Shaping a nanobody against an aromatic ring-opening dioxygenase

The target is an aromatic ring-opening dioxygenase from the Terrabacteria group, or possibly one domain of it. The site considered here combines helical surface, bearing exposed aromatic side chains, with neighbouring loops and strands.

Target sequence: MTISFNHTIVAAKNKQESASFFTTLFGLPDAVPAGHFLAVALENGVSLDFAEPPIEFQPQHYAFLVGEDDFDRIYGLIVEWGLDHWADPRQTLPGTINTNDGGRGVYFLDPSGHYLEIITRPYGSGR

The starting binder is a nanobody of 122 residues: EVQLVESGGGLVQPGGSLRLSCAASGFFFSVNLMSWVRQAPGKGLEWVADITGDERHTYYVDSVKGRFTISRDNAKKSLYLQMNSLRAEDTAVYYCARAMRLGGNRRKFLHRGQGTLVTVSS

Folding the sequences together gives this model.
């Protein structure tokens, strides 16, 4: 048995909107209510538990490793929906993707202002 | 289907004020750059103002800086333009637009509403 990341709370301004954004964009099953959370299951068994904290929260960064076909589909929706997106984390290369590590990657925002990223290859894997 | 419905236009005297509203539906409003654009009689479209989805950044064409304020309410899926110190040159049809910022201060307007007429006249 190794240490595995099991779940995290994702703070949301509106948890229904945020959970729906994630499931629609990533093509995941609908969120499941779990107490005060809306739980979105990733394919590796990790859960994103959306909550509406009563206080202001700081934006966080969430990066997702996706297959090539999933990247095509998700990026197609990013463009179709007109989402601001960038090749870089400092937002200096708008409207483009990167080819870091011999794969593809892109940054964009969720409804709550979190920095999201999808990549097709792990950081450092292609040098 | 994406819908953008503008309201609040009308006739106003120079120096007056108007507040435009836009009701949005059919998309994840809070993740899009939203803009106001206008078209004066016999002229092309002119970009007026942007506000980012997270509400942190606003941008204005020079001719309206200090007079117009763009805002949004993501919970109500609404976009607003407060127009103060109106001038005859502000007469135009004003459109709410779902927008995407490109490099080099360029914008792509993905959808716009039917518009609301603002007439500034004595």
């Amino acid at each position: 048995m190794t240490i595995s990341f099991n779940h995290t709370i994702v703070a949301a301004k509106n948890k229904q909107e945020s959970a729906s954004f994630f499931t629609t964009l990533f093509g995941l099953p609908d969120a499941v209510p779990a107490g005060h959370f809306l739980a979105v299951a990733l394919e590796n068994g990790v859960s994103l538990d959306f909550a509406e904290p009563p206080i202001e929260f700081q934006p966080q960064h969430y990066a997702f490793l996706v297959g090539e076909d999933d990247f095509d589909r998700i990026y197609g929706l990013i463009v179709e929906w007109g989402l601001d997106h960038w090749a870089d984390p400092r937002q200096t290369l708008p409207g483009t993707i990167n080819t870091n590590d011999g794969g593809r990657g892109v940054y964009f925002l969720d409804p709550s202002g979190h920095y999201l990223e999808i990549i097709t290859r792990p950081y450092g894997s292609g040098r | 289907e994406v819908q953008l419905v503008e309201s609040g236009g009308g006739l106003v005297q120079p120096g007056g004020s108007l507040r435009l509203s836009c009701a949005a539906s059919g998309f994840f409003f809070s993740v899009n750059l939203m803009s106001w654009v206008r078209q004066a009689p016999g002229k092309g479209l002119e970009w007026v103002a942007d506000i980012t989805g997270d509400e942190r950044h606003t941008y204005y064409v020079d001719s309206v800086k200090g007079r117009f304020t763009i805002s949004r309410d993501n919970a109500k899926k609404s976009l607003y333009l407060q127009m103060n110190s109106l001038r005859a040159e502000d007469t135009a049809v004003y459109y709410c637009a779902r927008a995407m910022r490109l490099g080099g201060n360029r914008r792509k307007f993905l959808h716009r509403g039917q518009g609301t007429l603002v007439t500034v006249s004595s």

All structures and outcomes described here come from computation, not from measurement. Both chains are numbered sequentially, without an antibody numbering scheme. Each step mutates the current lead, meaning the best binder so far.

The first step is F28W+A99T. In CDR1, F28 rests against target S20, F21 and W81, while A99 in CDR3 grazes target G82. In terms of predicted binding, the pair is a large improvement over the starting design and becomes the current lead. W28 lies against target E17, F21 and W81, and binder S30 moves its hydrogen bond from target E17 to the P111 backbone. The larger indole plausibly covers the aromatic patch better, although this step cannot separate the mutations.

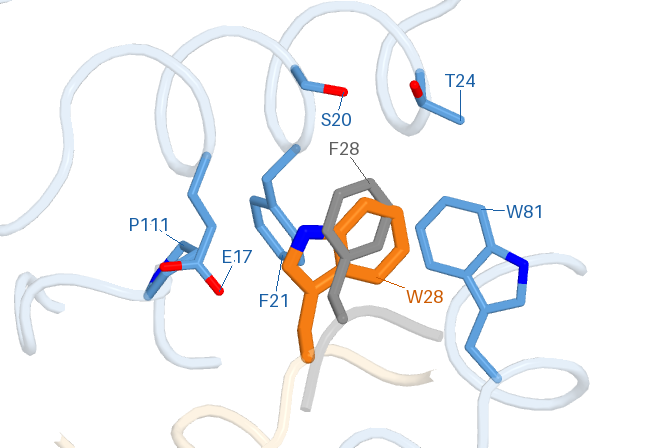
F28W beside target E17, F21 and W81, with the old side chain gray, the new one orange and target residues blue. These views use one predicted model apiece and draw its polar contacts as dashes; some don't hold up in repeat predictions, and the text doesn't count them.

W28M+H57N replaces that tryptophan along with a CDR2 histidine that contacts target Q91. After these mutations, the binder is predicted to hold the target far more loosely than the current lead does. No reliable pose emerges, so it is only an inference that flexible methionine substitutes poorly for a broad ring.

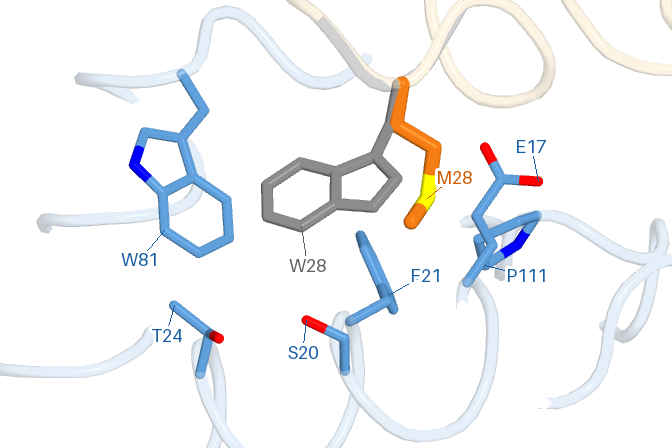
W28M, overlaid on the earlier pose, near target E17, F21 and W81.

W28F+M100I restores phenylalanine at the aromatic patch and alters M100, which in CDR3 lies against target V79 and G82. If the pair is introduced, modelled binding weakens sharply. The binder cannot be placed with confidence; the smaller ring, the branched isoleucine or both may be responsible.

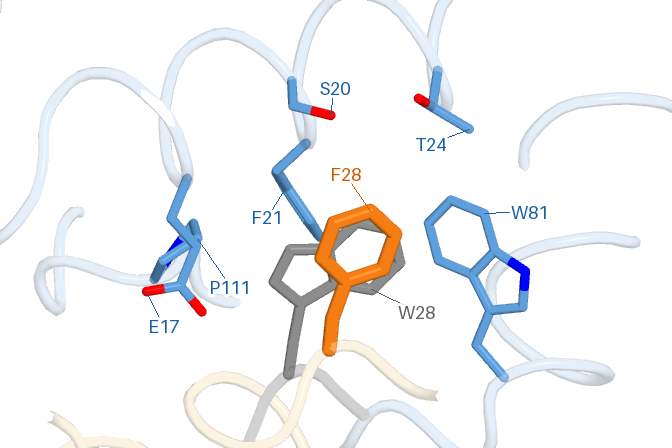
W28F with target S20, F21 and W81.

R98E reverses the charge of a CDR3 residue that hydrogen-bonds to the backbone of target W81. If it is made, binding is expected to be much poorer. E98 only brushes target W81 and G82, and its backbone bond is gone. A likely reason is that arginine can donate a hydrogen bond to a carbonyl oxygen, whereas the shorter, negative glutamate cannot.

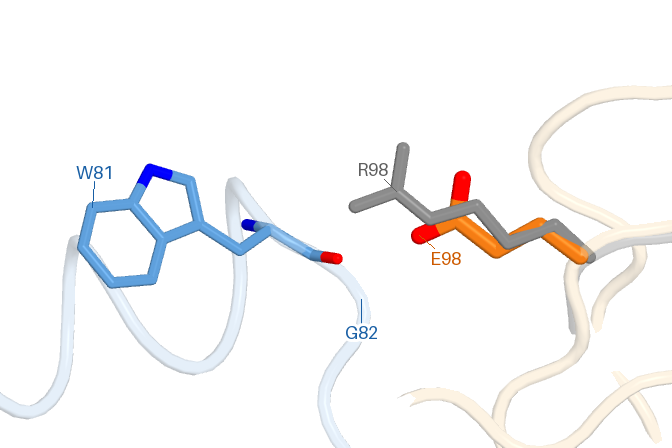
R98E beside target W81 and G82.

G53K+G103R enlarges two glycines: G53 in CDR2 lightly touches target L109, and G103 in CDR3 skims target P94, G95 and T96. For predicted binding, this is a large setback from the current lead. There is no dependable pose to inspect, but long charged side chains may not fit here, or the loops may need glycine's backbone freedom.

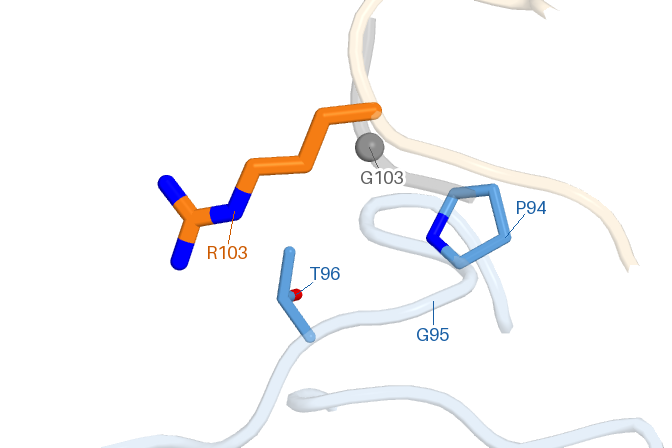
G103R, overlaid on the earlier pose, near target P94, G95 and T96.

D54P+H57T acts on CDR2, where D54 hydrogen-bonds to target Q91 and Y115 and touches L109, and H57 leans on target Q91. The resulting binder is predicted to hold on about as tightly as the current lead, which is retained. P54 contacts target L109, P111 and G113, and its backbone bonds to target K13, while T57 has no lasting partner. The new contacts may offset those lost.

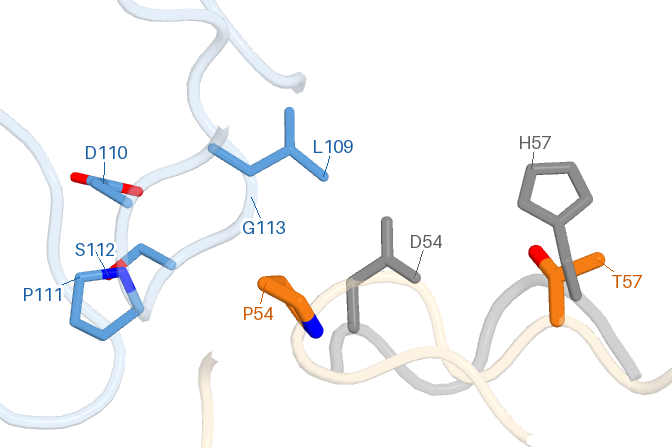
D54P+H57T near target L109, P111 and G113, with the old binder overlaid on the new pose.

W28F+T58I shrinks the ring that meets target E17, F21 and W81 and changes T58, a CDR2 residue without persistent target contact. With both introduced, computed binding weakens greatly. F28 returns to target S20, F21 and W81, binder S30 loses its bond to target P111, and I58 stays off the interface. CDR1 thus slips toward its starting arrangement, suggesting that tryptophan helps position the loop.

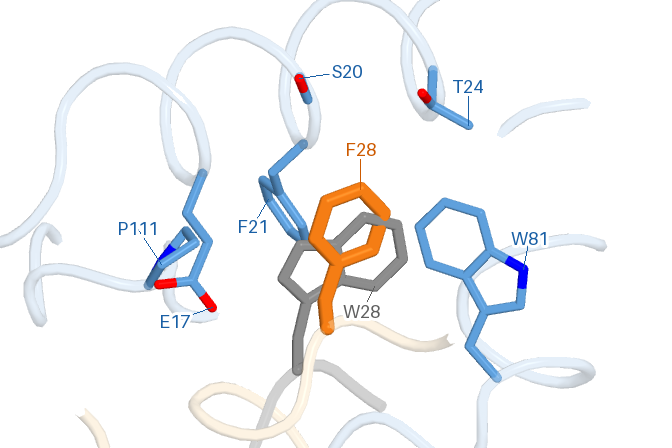
W28F among target E17, S20, F21 and W81.

T58I alone changes only that non-contacting threonine. If it is made, binding is expected to be poorer than the current lead's. I58 still finds no steady partner, but binder D54 loses its bonds to target Q91 and Y115, perhaps through a shift in CDR2. The heavier penalty when W28F accompanies this mutation supports a contribution from the tryptophan itself.

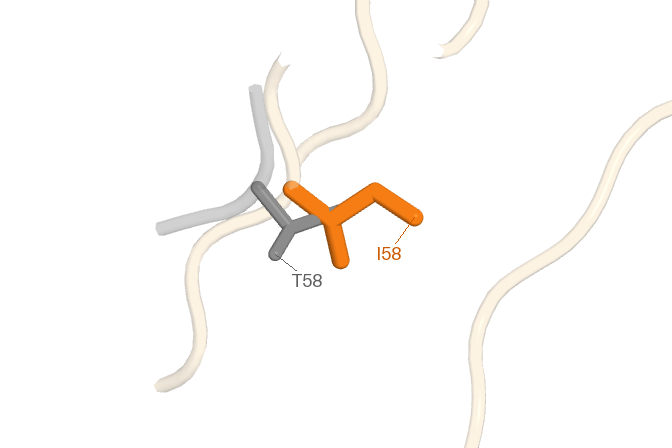
T58I, with no target residue near enough to be drawn.

H57Y exchanges the ring resting on target Q91 for a longer one. In terms of predicted binding, it is an improvement, and the variant becomes the current lead. Y57 keeps that contact and adds a hydrogen bond to the backbone of target R90, while binder R101 gains one to target Q91. Tyrosine's reach and hydroxyl probably suit this polar loop.

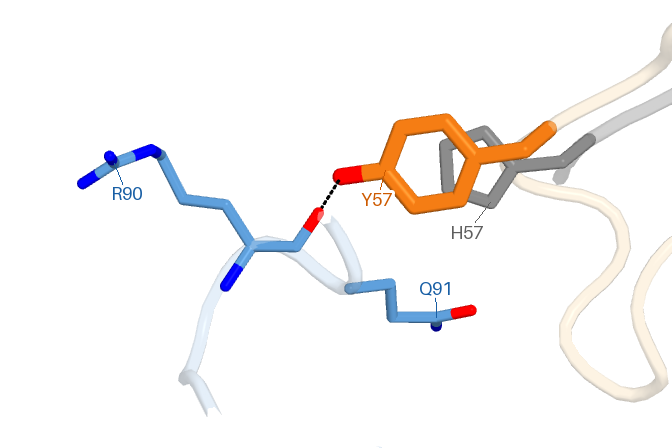
H57Y beside target R90 and Q91.

N32L+T52R alters marginal contacts, those of N32 in CDR1 with target W81, G82 and L83, and of T52 in CDR2 with target D84 and Q91. Afterwards, the modelled binder holds on more loosely than the current lead. L32 remains marginal, while R52 meets target W86 and L109 and bonds to Q91. Binder D54 loses its own bond to that glutamine, so arginine may displace useful interactions, though leucine could share the blame.

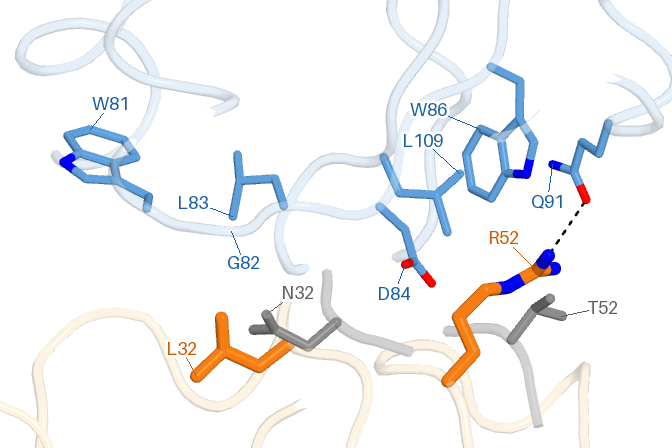
N32L+T52R with target W81, G82, W86, Q91 and L109.

W28F+M100I is now applied with Y57 present, where W28 touches target E17, F21, W81 and P111, and M100 touches target G82. If the pair is introduced, predicted binding falls steeply. Again no trustworthy pose results, so the tyrosine apparently cannot compensate.

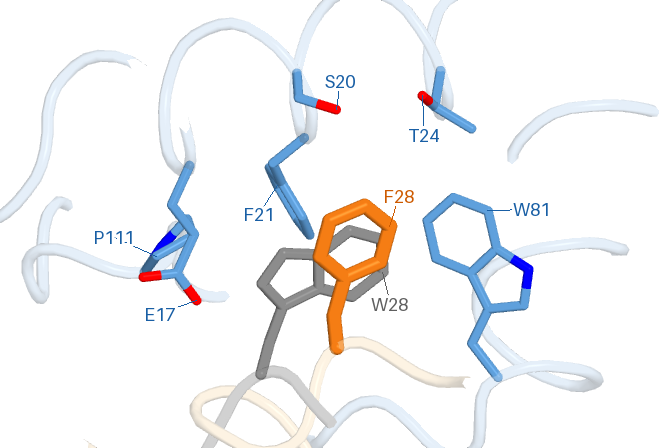
W28F near target F21, W81 and P111.

M100A trims the methionine lying against target G82. If it is made, binding is expected to be comparable, and the current lead stays unchanged. A100 still contacts target G82, although binder R101 loses its bond to target Q91. Most of the methionine side chain therefore seems dispensable.

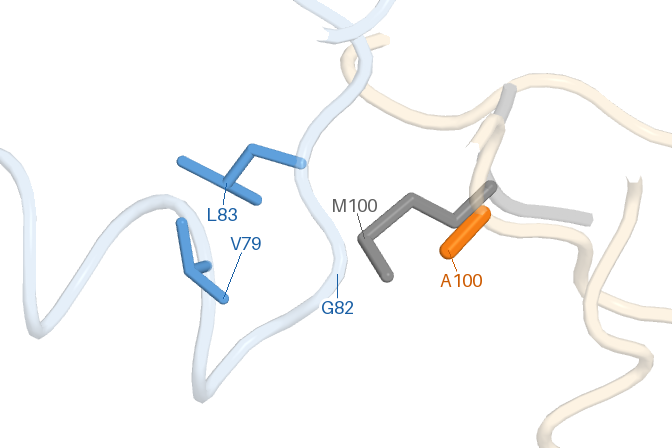
M100A beside target V79, G82 and L83.

S30G+R101Y changes the serine bonded to the backbone of target P111, and a CDR3 arginine that forms a salt bridge with target D84, bonds to Q91 and touches P94. In predicted binding, this is a long step backward from the current lead. The pose is too uncertain to interpret, but losing the charge pair or the serine hydroxyl could explain the result.

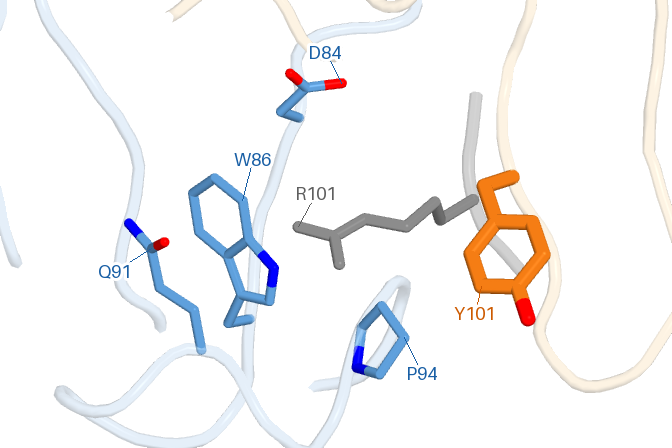
R101Y with target D84, W86, Q91 and P94.

W28M+S30W removes the indole from the aromatic patch and places one on the residue bonded to target P111. After this exchange, the binder is predicted to grip far more loosely. It has no well-defined placement, which suggests that a nearby tryptophan cannot stand in for W28.

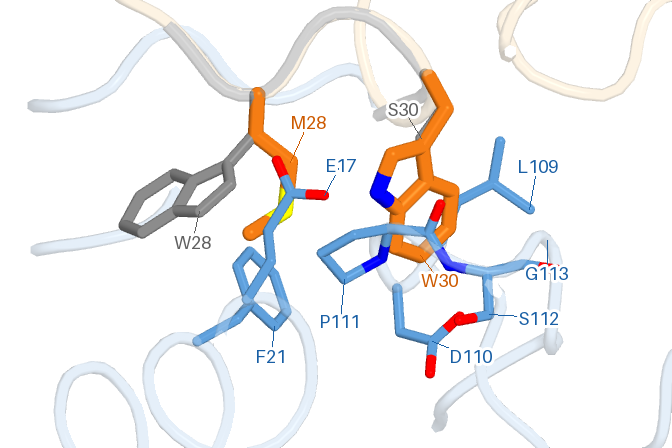
W28M+S30W, overlaid on the earlier pose, near target E17, F21 and P111.

L33S+M100L changes a CDR1 leucine lying against target D84 and the methionine beside target G82. With these introduced, computed binding weakens. S33 hydrogen-bonds to target D84, as do the backbones of binder V31 and G53, and L100 still meets target G82. However, binder R101 loses its salt bridge to target D84 and its bond to Q91, which may outweigh the gains.

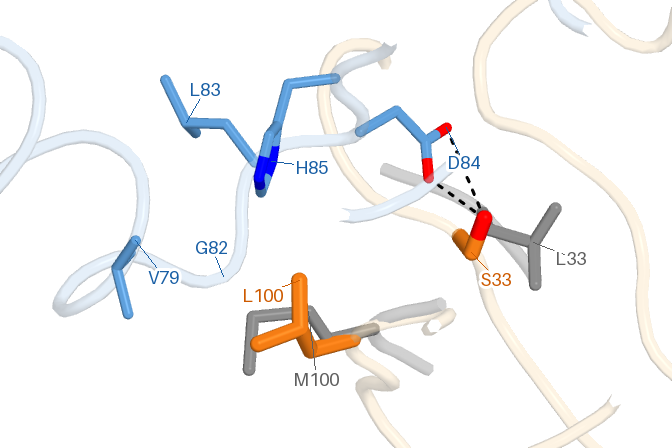
L33S+M100L with target V79, G82, D84 and H85.

L33A+E55G shortens the same leucine at target D84 and removes a CDR2 glutamate that has no stable target contact. If the pair is made, binding is expected to be better, and it is carried forward. A33 still touches target D84, which gains hydrogen bonds from the backbones of binder V31 and G53 while keeping its salt bridge. Binder Y57 loses its bond to target R90. A small residue at position 33 may let the loops close around the aspartate, although E55G could also help by adding flexibility or removing negative charge.

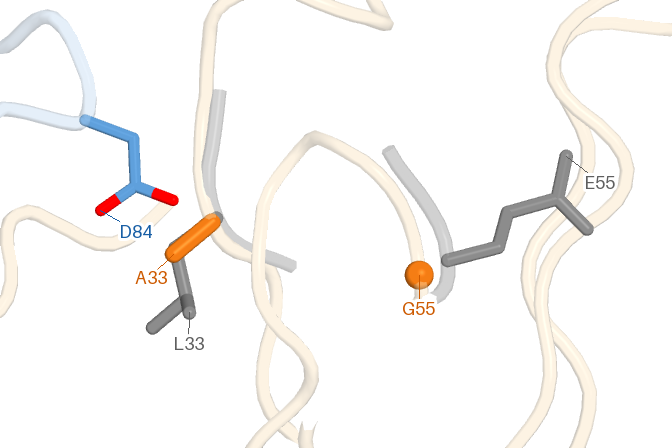
L33A+E55G with target D84.

The best design overall carries F28W+L33A+E55G+H57Y+A99T. It has a confidently modelled interface and is predicted to bind far better than the starting nanobody.

Final sequence: EVQLVESGGGLVQPGGSLRLSCAASGFWFSVNAMSWVRQAPGKGLEWVADITGDGRYTYYVDSVKGRFTISRDNAKKSLYLQMNSLRAEDTAVYYCARTMRLGGNRRKFLHRGQGTLVTVSS

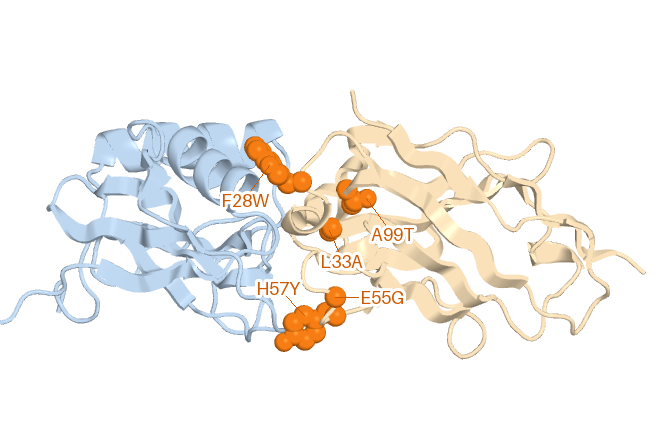
The whole final complex, with the target pale blue, the binder pale orange and side chains that differ from the start as orange spheres.

Against this target, the predictions favor tryptophan at binder position 28 over target F21 and W81, with the nonpolar binder V31 alongside. They favor arginine at 98 for the backbone of target W81, and tyrosine at 57 against target Q91. Target D84 appears best served by backbone hydrogen bonds together with a salt bridge from binder R101, an arrangement seen with alanine at 33 and glycine at 55. Binder position 100 tolerates either methionine or alanine.

The predictions disfavor smaller side chains at binder position 28, glutamate at 98 and isoleucine at 58. On the less certain evidence of paired mutations, they also discourage long basic residues at 52, 53 and 103, and the replacement of binder S30 or R101.